Q: What chemical problem does this site pose for a binder?

A: The target, an AraC/XylS-type helix-turn-helix protein from Bacteroidota, mixes greasy and aromatic side chains with charges and exposed backbone. A binder has to cover the nonpolar parts while giving partners to the polar groups it buries. All structures and changes in binding described here are computed, not measured.

Q: I have a 79-residue minibinder to start from, and target residues at the site are all numbered above 200.

Target: MSHFSLHKGKSPEIQAFPHLIEFFRKKIQQVLPNSMPVKENQGLRIVFVLEGKFEWIIDNQSITVYPNDAVLVFPKQKFGGAKEMWDVGVVISISISPRFFSEEGELILGEWSSISEAEQRLIGKLLSLNKKPVLQNFKPLGEILQKLENEVFSNELGFKTRINHLLDEFLITTARQLSKQENQRRDFPQTFQKLDQILRGNLAHPWTVEEMAVIMGLGITAFTEKVKSYSGFSPLNYLINLRISEAIRLLKTTNISLTDIALDTGFYSSQHFSTTFKKLTGYTPGHYRKNE

Starting binder: DDDDVELTEEEQKFEELFDKIRDEDDKEERAEELVKVLGELFKISDDKEKLRNDARKFAEYQGGFTRREADELLERAES

Here is the predicted structure of the unmutated complex.
Amino acid sequence: MSHFSLHKGKSPEIQAFPHLIEFFRKKIQQVLPNSMPVKENQGLRIVFVLEGKFEWIIDNQSITVYPNDAVLVFPKQKFGGAKEMWDVGVVISISISPRFFSEEGELILGEWSSISEAEQRLIGKLLSLNKKPVLQNFKPLGEILQKLENEVFSNELGFKTRINHLLDEFLITTARQLSKQENQRRDFPQTFQKLDQILRGNLAHPWTVEEMAVIMGLGITAFTEKVKSYSGFSPLNYLINLRISEAIRLLKTTNISLTDIALDTGFYSSQHFSTTFKKLTGYTPGHYRKNE
Amino acid sequence: DDDDVELTEEEQKFEELFDKIRDEDDKEERAEELVKVLGELFKISDDKEKLRNDARKFAEYQGGFTRREADELLERAES
């Protein structure tokens, strides 16, 4: 296959998928001036390099991209060729429009996705915390994009469902690869600091051990053992201590009610919050606010 | 002081359950203990609807269970 280009509002092949902004495979055999100007990116975009070497700019950062690498471009980032033109090679690119995606990592995909709301939030968080635009050695994403290319032109039974399933698979595979690459380049204390930051940013969420393990790129057993070894706490107990630590901060720096602090820090009731607070600090929350 | 509250029998059972499960790494052991304690509570509760709501929240927020898993554990406890 040498070339295809599908664009929302122009291409009948993707008319049934309003969440799909753009999907193309481009084979560049010669350099054309002004063929890839730097401009504001729409949606959540991945560009995968099949052949050649590409020099691009994302928000004033120059990058060099090699075969089997992917580039992740967020909504509203400026993206284009370093010389505002395509280099010689082959790329495949997809851009999707989530219903909502914030800088803090809140992700809502839409009714087309079978990914749970909890997993969408986790995927969004992993995407938002990624600071490297070049995602090295992402060959599985190229394989998914090839399947998507084949499906979008097939018109076979179930192709609409299969396309949405492939889009979900694409997002899940991207998130897993991001988590895996971060862990391979960091020792456990630095990776654990990232988990700590994610948990502190949304303590009211009913975290599971499975979710925390996914963030760390570990199986549940390995994750539990490493958390205990590093922190001295089981994963659930670690979370409780983070929640109490944040409650202490809120008690000292705000006038928020005890009931609202309990909810904001992820306790199922204010009674349980107060009991746990006293067990861990030696004081009731009210006493702590007045005297400490 | 002003926020010292005597625990109801129900609340005391939840606190005892919490103390048992927060250091239990085996999810099936946490589930079994939760079902056991909730079964006892459903037999003596004056307000079973409130108990279901509190237990679901407890299972999710403190027990490390998903919403679906919490609902399944509640069904087991009431059967």

What does Glu15Met/Leu17Ile do?

A: Predicted affinity decreases. In the binder's first helix, Glu15 hydrogen-bonds to the target's Gln271 and His272, rests against Thr275 and forms a salt bridge with Lys279. Methionine keeps only the Thr275 contact. Position 17 has no steady contact either way, so the lost polar bonds are the likelier cause.

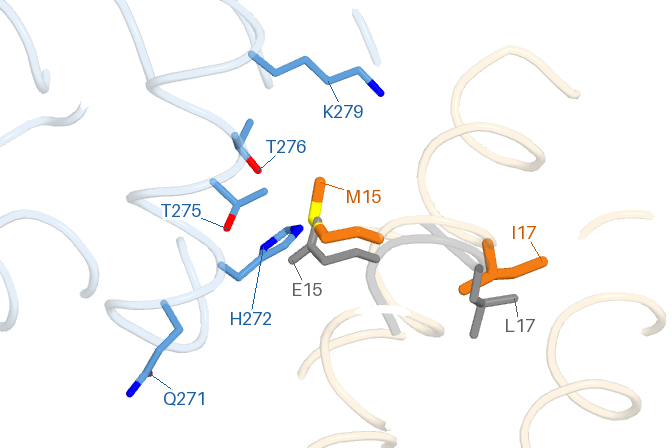
Glu15Met/Leu17Ile near target Gln271, His272, Thr275 and Lys279, with old side chains gray, new ones orange and target residues blue. The close-ups each come from a single predicted structure, whose polar contacts are dashed; the discussion ignores those that don't recur across predictions.

Q: And Lys57Ile/Gly63Leu, in the third helix?

A: Predicted binding is far weaker. Lys57 lies against the target's Tyr268 and Gly63 grazes Leu236, but the variant cannot be placed reliably, so its contacts are unknown. Either substitution could be responsible.

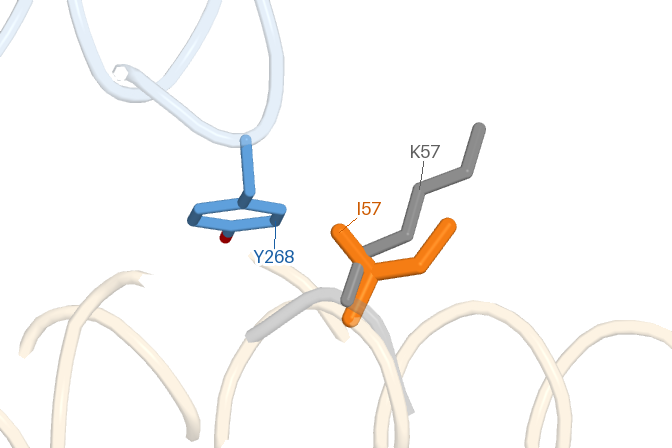
Lys57Ile beside target Tyr268.

Q: What about Arg30Met/Tyr61Phe?

A: The pair is predicted to destabilize the complex greatly. Arg30, in the second helix, leans on the target's Leu236, which methionine hardly reaches. Phe61, in the third, preserves the tyrosine's packing with Pro206 and Gly266 and its backbone hydrogen bond to Arg243. Suspicion falls on position 30, though this variant cannot separate the two.

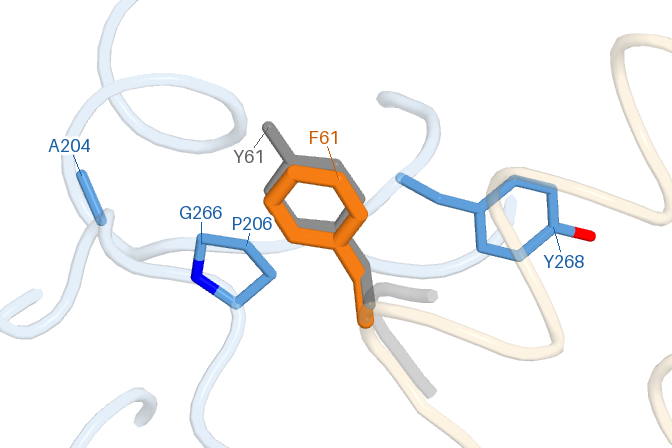
Tyr61Phe among target Ala204, Pro206, Gly266 and Tyr268.

Q: How does Asp54Phe/Glu60Met fare?

A: Predicted affinity decreases sharply. Both third-helix acids only skim the target, whereas Phe54 settles against its Tyr268 and Met60 against Pro206. However, the binder's Gln62 loses its hydrogen bonds to the backbone of Gly266 and Tyr268, which may outweigh the added packing.

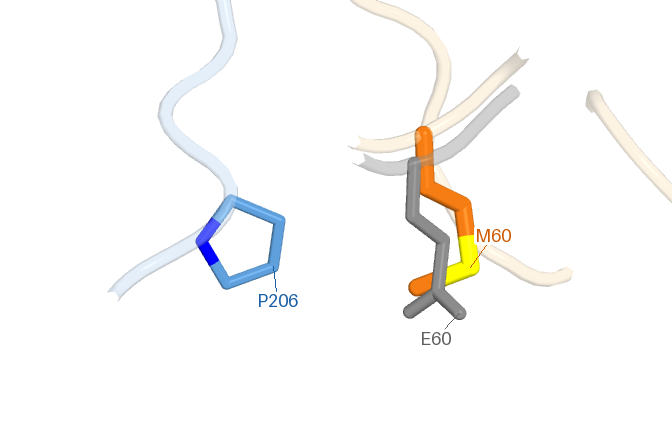
Glu60Met beside target Pro206.

Q: And Phe58Leu alone?

A: Predicted binding is much weaker. Leucine still meets the target's Tyr268 from the third helix, and the binder's Phe14 joins it. But Glu15 loses the target's Lys279, Asp23 loses Asn237, and Gln62 loses the Tyr268 backbone. The larger, flat ring may hold the binder in register for these polar bonds.

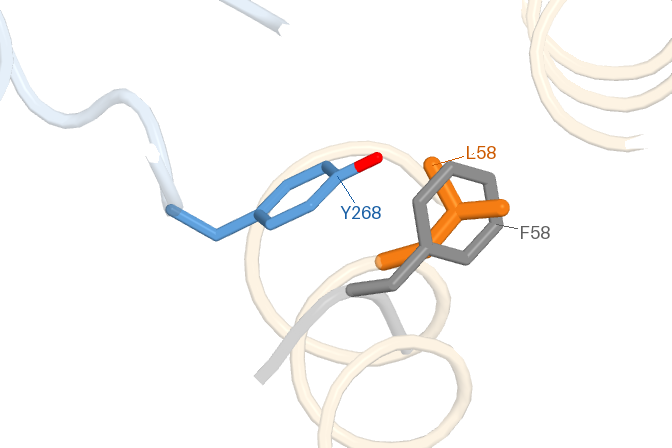
Phe58Leu beside target Tyr268.

Q: What happens with Asp4Thr/Phe65Lys, both in loops?

A: There is a large decrease in predicted affinity, and no dependable bound arrangement emerges. In the current lead, Asp4 forms a salt bridge with the target's Lys278, and Phe65 brushes Thr208. Threonine lacks that charge and lysine lacks the ring, but the blame cannot be divided.

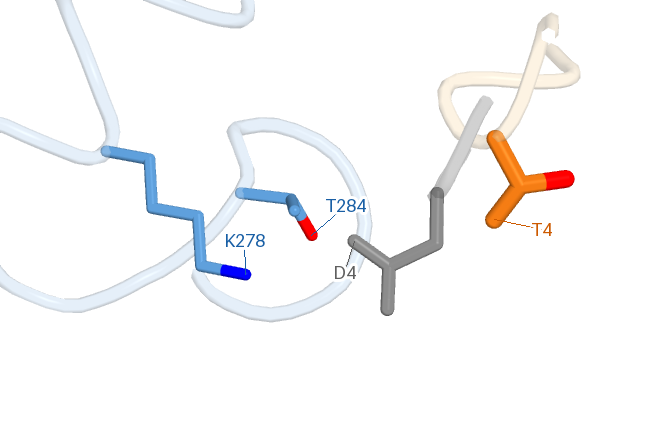
Asp4Thr near target Lys278 and Thr284.

Q: What of Gly64Leu?

A: It is predicted to destabilize the complex severely. This loop glycine lightly touches the target's Trp207, Thr208, Glu210 and Leu236, while leucine makes no steady contact. The binder's Arg22, Asp25 and Lys27 also lose their links to Ser234, Thr224 and Glu210, respectively. Perhaps the bulk does not fit, or the turn needs glycine's backbone freedom.

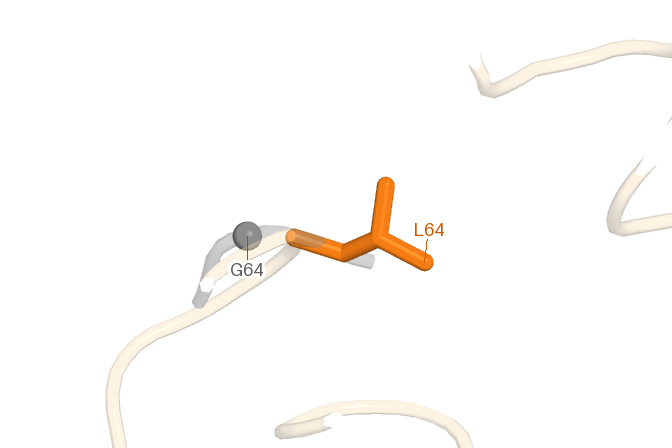
Gly64Leu, with the old binder laid onto the new pose and no target residue near enough to draw.

Q: And Tyr61Phe by itself?

A: Predicted affinity is essentially unchanged, and the current lead stays. The contacts with the target's Pro206, Gly266 and Arg243 persist, so the hydroxyl seems dispensable. That points to Arg30Met as the main liability in the earlier pair.

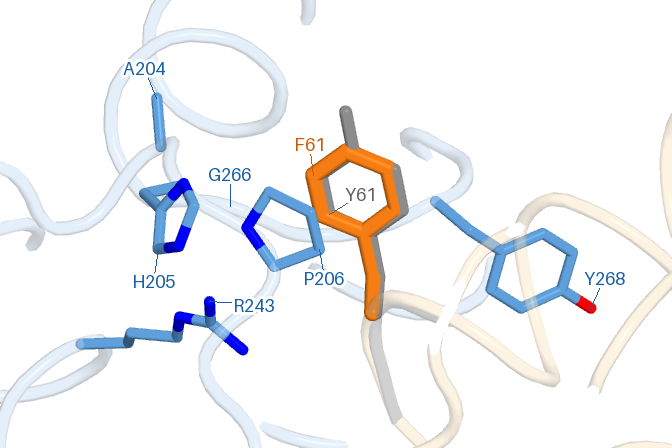
Tyr61Phe among target Pro206, Arg243, Gly266 and Tyr268.

Q: What does Lys48Leu/Lys57Arg do in the third helix?

A: Predicted binding is stronger, and this variant becomes the current lead. Arg57 keeps the lysine's packing with the target's Tyr268 and adds a hydrogen bond to its backbone, plausibly through the longer reach of the guanidinium group. Position 48 has no steady target contact before or after, though an indirect contribution is possible.

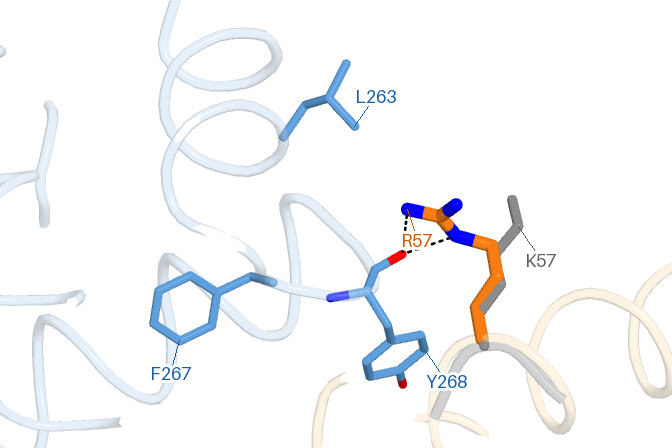
Lys57Arg near target Leu263, Phe267 and Tyr268.

Q: On that background, what about Phe14Ala/Gln62Glu?

A: Predicted affinity decreases steeply. Alanine gives up Phe14's light touch on the target's Tyr268. Gln62 hydrogen-bonds to the backbone of Gly266 and Tyr268, whereas glutamate instead bonds to His272 and lies against Ile240. A carboxylate cannot donate to backbone carbonyls as an amide can, which may explain the loss, although the missing ring could matter too.

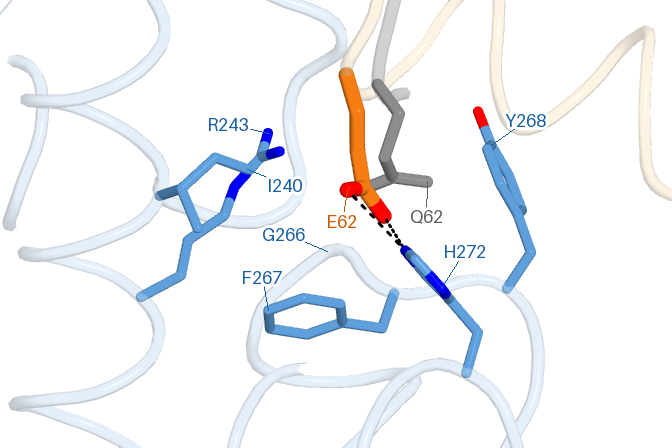
Gln62Glu among target Ile240, Gly266, Tyr268 and His272.

Q: And Gly64Ala?

A: Predicted binding is weaker. The methyl group gains packing with the target's Leu236, but the binder's Leu7 and Glu15 let go of Gln271. As with leucine, a side chain in this loop appears to shift distant parts of the interface.

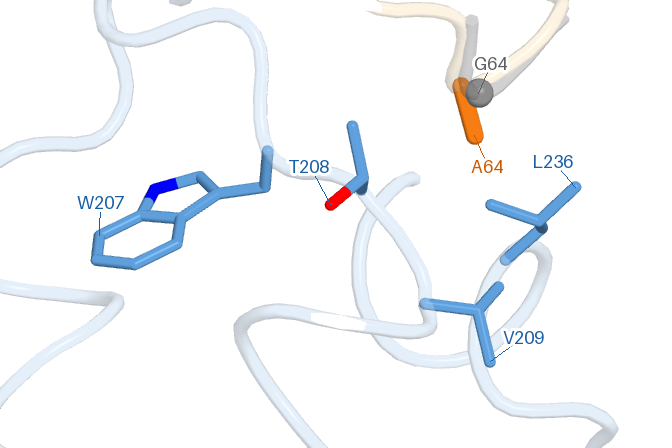
Gly64Ala near target Trp207, Thr208, Val209 and Leu236.

Q: How about Lys13Leu/Tyr61Leu?

A: This pair is predicted to stabilize the complex and is carried forward in the current lead. Like the tyrosine, Leu61 contacts the target's Pro206, Gly266 and Tyr268 and bonds to Arg243 through its backbone. The binder's Asp54 now rests against Tyr268, while position 13 has no steady contact either way. These contacts do not clearly explain the gain or assign it to one substitution.

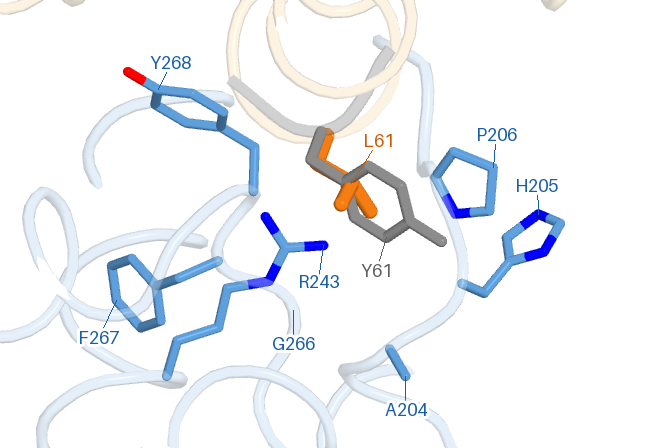
Tyr61Leu among target Pro206, Arg243, Gly266 and Tyr268.

Q: What follows from Glu11His/Phe65Leu?

A: Predicted binding becomes far weaker. His11, in the first helix, meets the target's Gln271 as glutamate does, and Leu65 brushes Thr208 as phenylalanine does. The binder's Val5 gains contact with Gln271, but Leu7 and Glu15 lose theirs. The size of the drop is hard to explain from this.

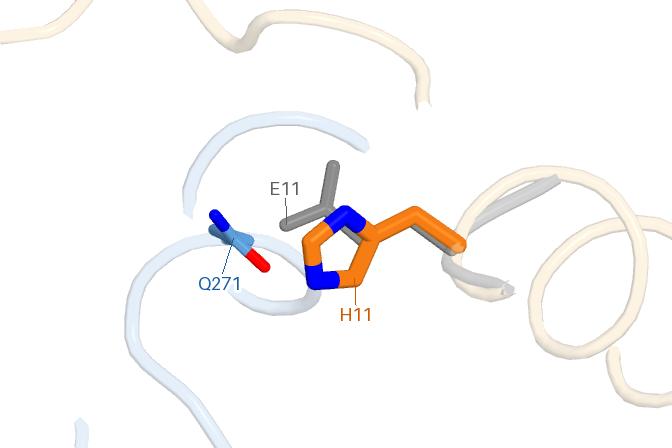
Glu11His beside target Gln271, with the old binder laid onto the new pose.

Q: And Glu15Met/Leu61Tyr?

A: Predicted affinity decreases greatly. Met15 lies against the target's Thr275 and Lys279 but forfeits glutamate's hydrogen bonds and salt bridge. Tyr61 lacks leucine's contact with Tyr268, and the binder's Phe14 and Gln62 also lose interactions with that residue. Both substitutions may contribute.

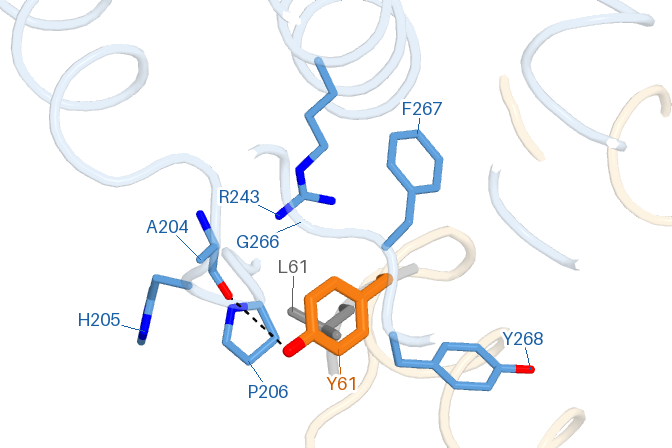
Leu61Tyr among target Pro206, Arg243, Gly266 and Tyr268.

Q: What does Arg22Ile do, at the end of the first helix?

A: Predicted affinity increases, making this the current lead. Arg22's only steady contact is a backbone hydrogen bond to the target's Ser234. Isoleucine keeps it and nestles against Leu236 and Asn237, so a compact nonpolar side chain seems to suit this spot better than a long charged one.

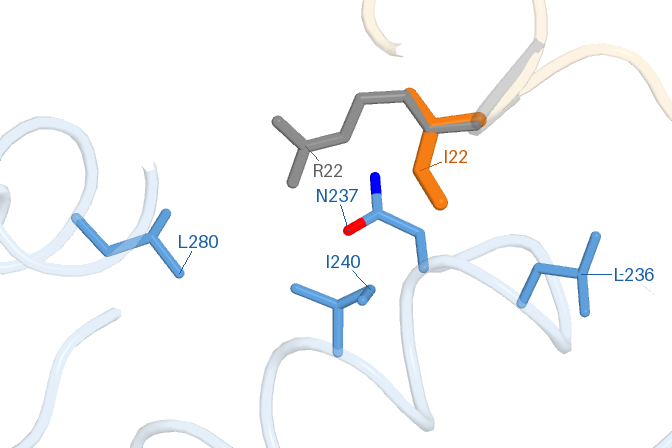
Arg22Ile near target Leu236, Asn237, Ile240 and Leu280.

Q: Which design is best overall?

A: That last variant, carrying Lys13Leu/Arg22Ile/Lys48Leu/Lys57Arg/Tyr61Leu. Its predicted binding is far stronger than the starting binder's, and its interface is modelled with confidence.

Final binder: DDDDVELTEEEQLFEELFDKIIDEDDKEERAEELVKVLGELFKISDDLEKLRNDARRFAELQGGFTRREADELLERAES

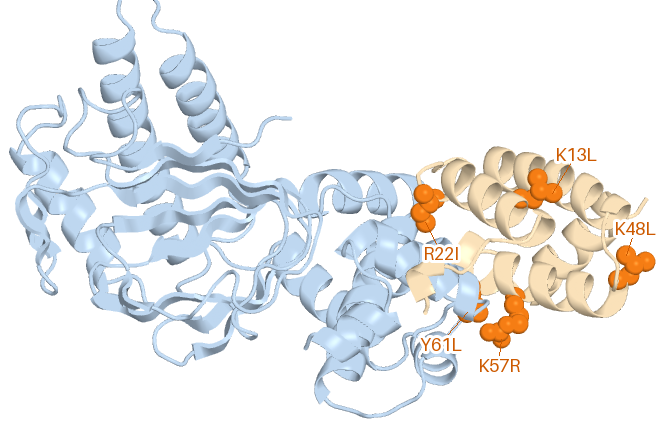
The whole final complex, with the target pale blue, the binder pale orange and side chains that differ from the start as orange spheres.

Q: What does this target want from a binder?

A: The predictions favor surrounding the target's Tyr268 with the binder's third helix: an aromatic ring at 58, a nonpolar side chain such as leucine at 61, and hydrogen-bond donors, Arg57 and Gln62, for the nearby target backbone. In the first helix they favor Glu15 for the target's Gln271 and His272, and Ile22 for Leu236 and Asn237. Arg30 also seems worth keeping beside Leu236. The final model further includes Phe18 against the target's Ile240, and salt bridges from Asp19, Asp25 and Lys27 to Lys279, Lys228 and Glu210, none tested by substitution.

The predictions argue against enlarging Gly64 or swapping Phe58 for leucine. Less certainly, since these changes come in pairs, they disfavor methionine at 15 and an acid at 62. Added nonpolar contact looks useful where the existing hydrogen bonds survive it.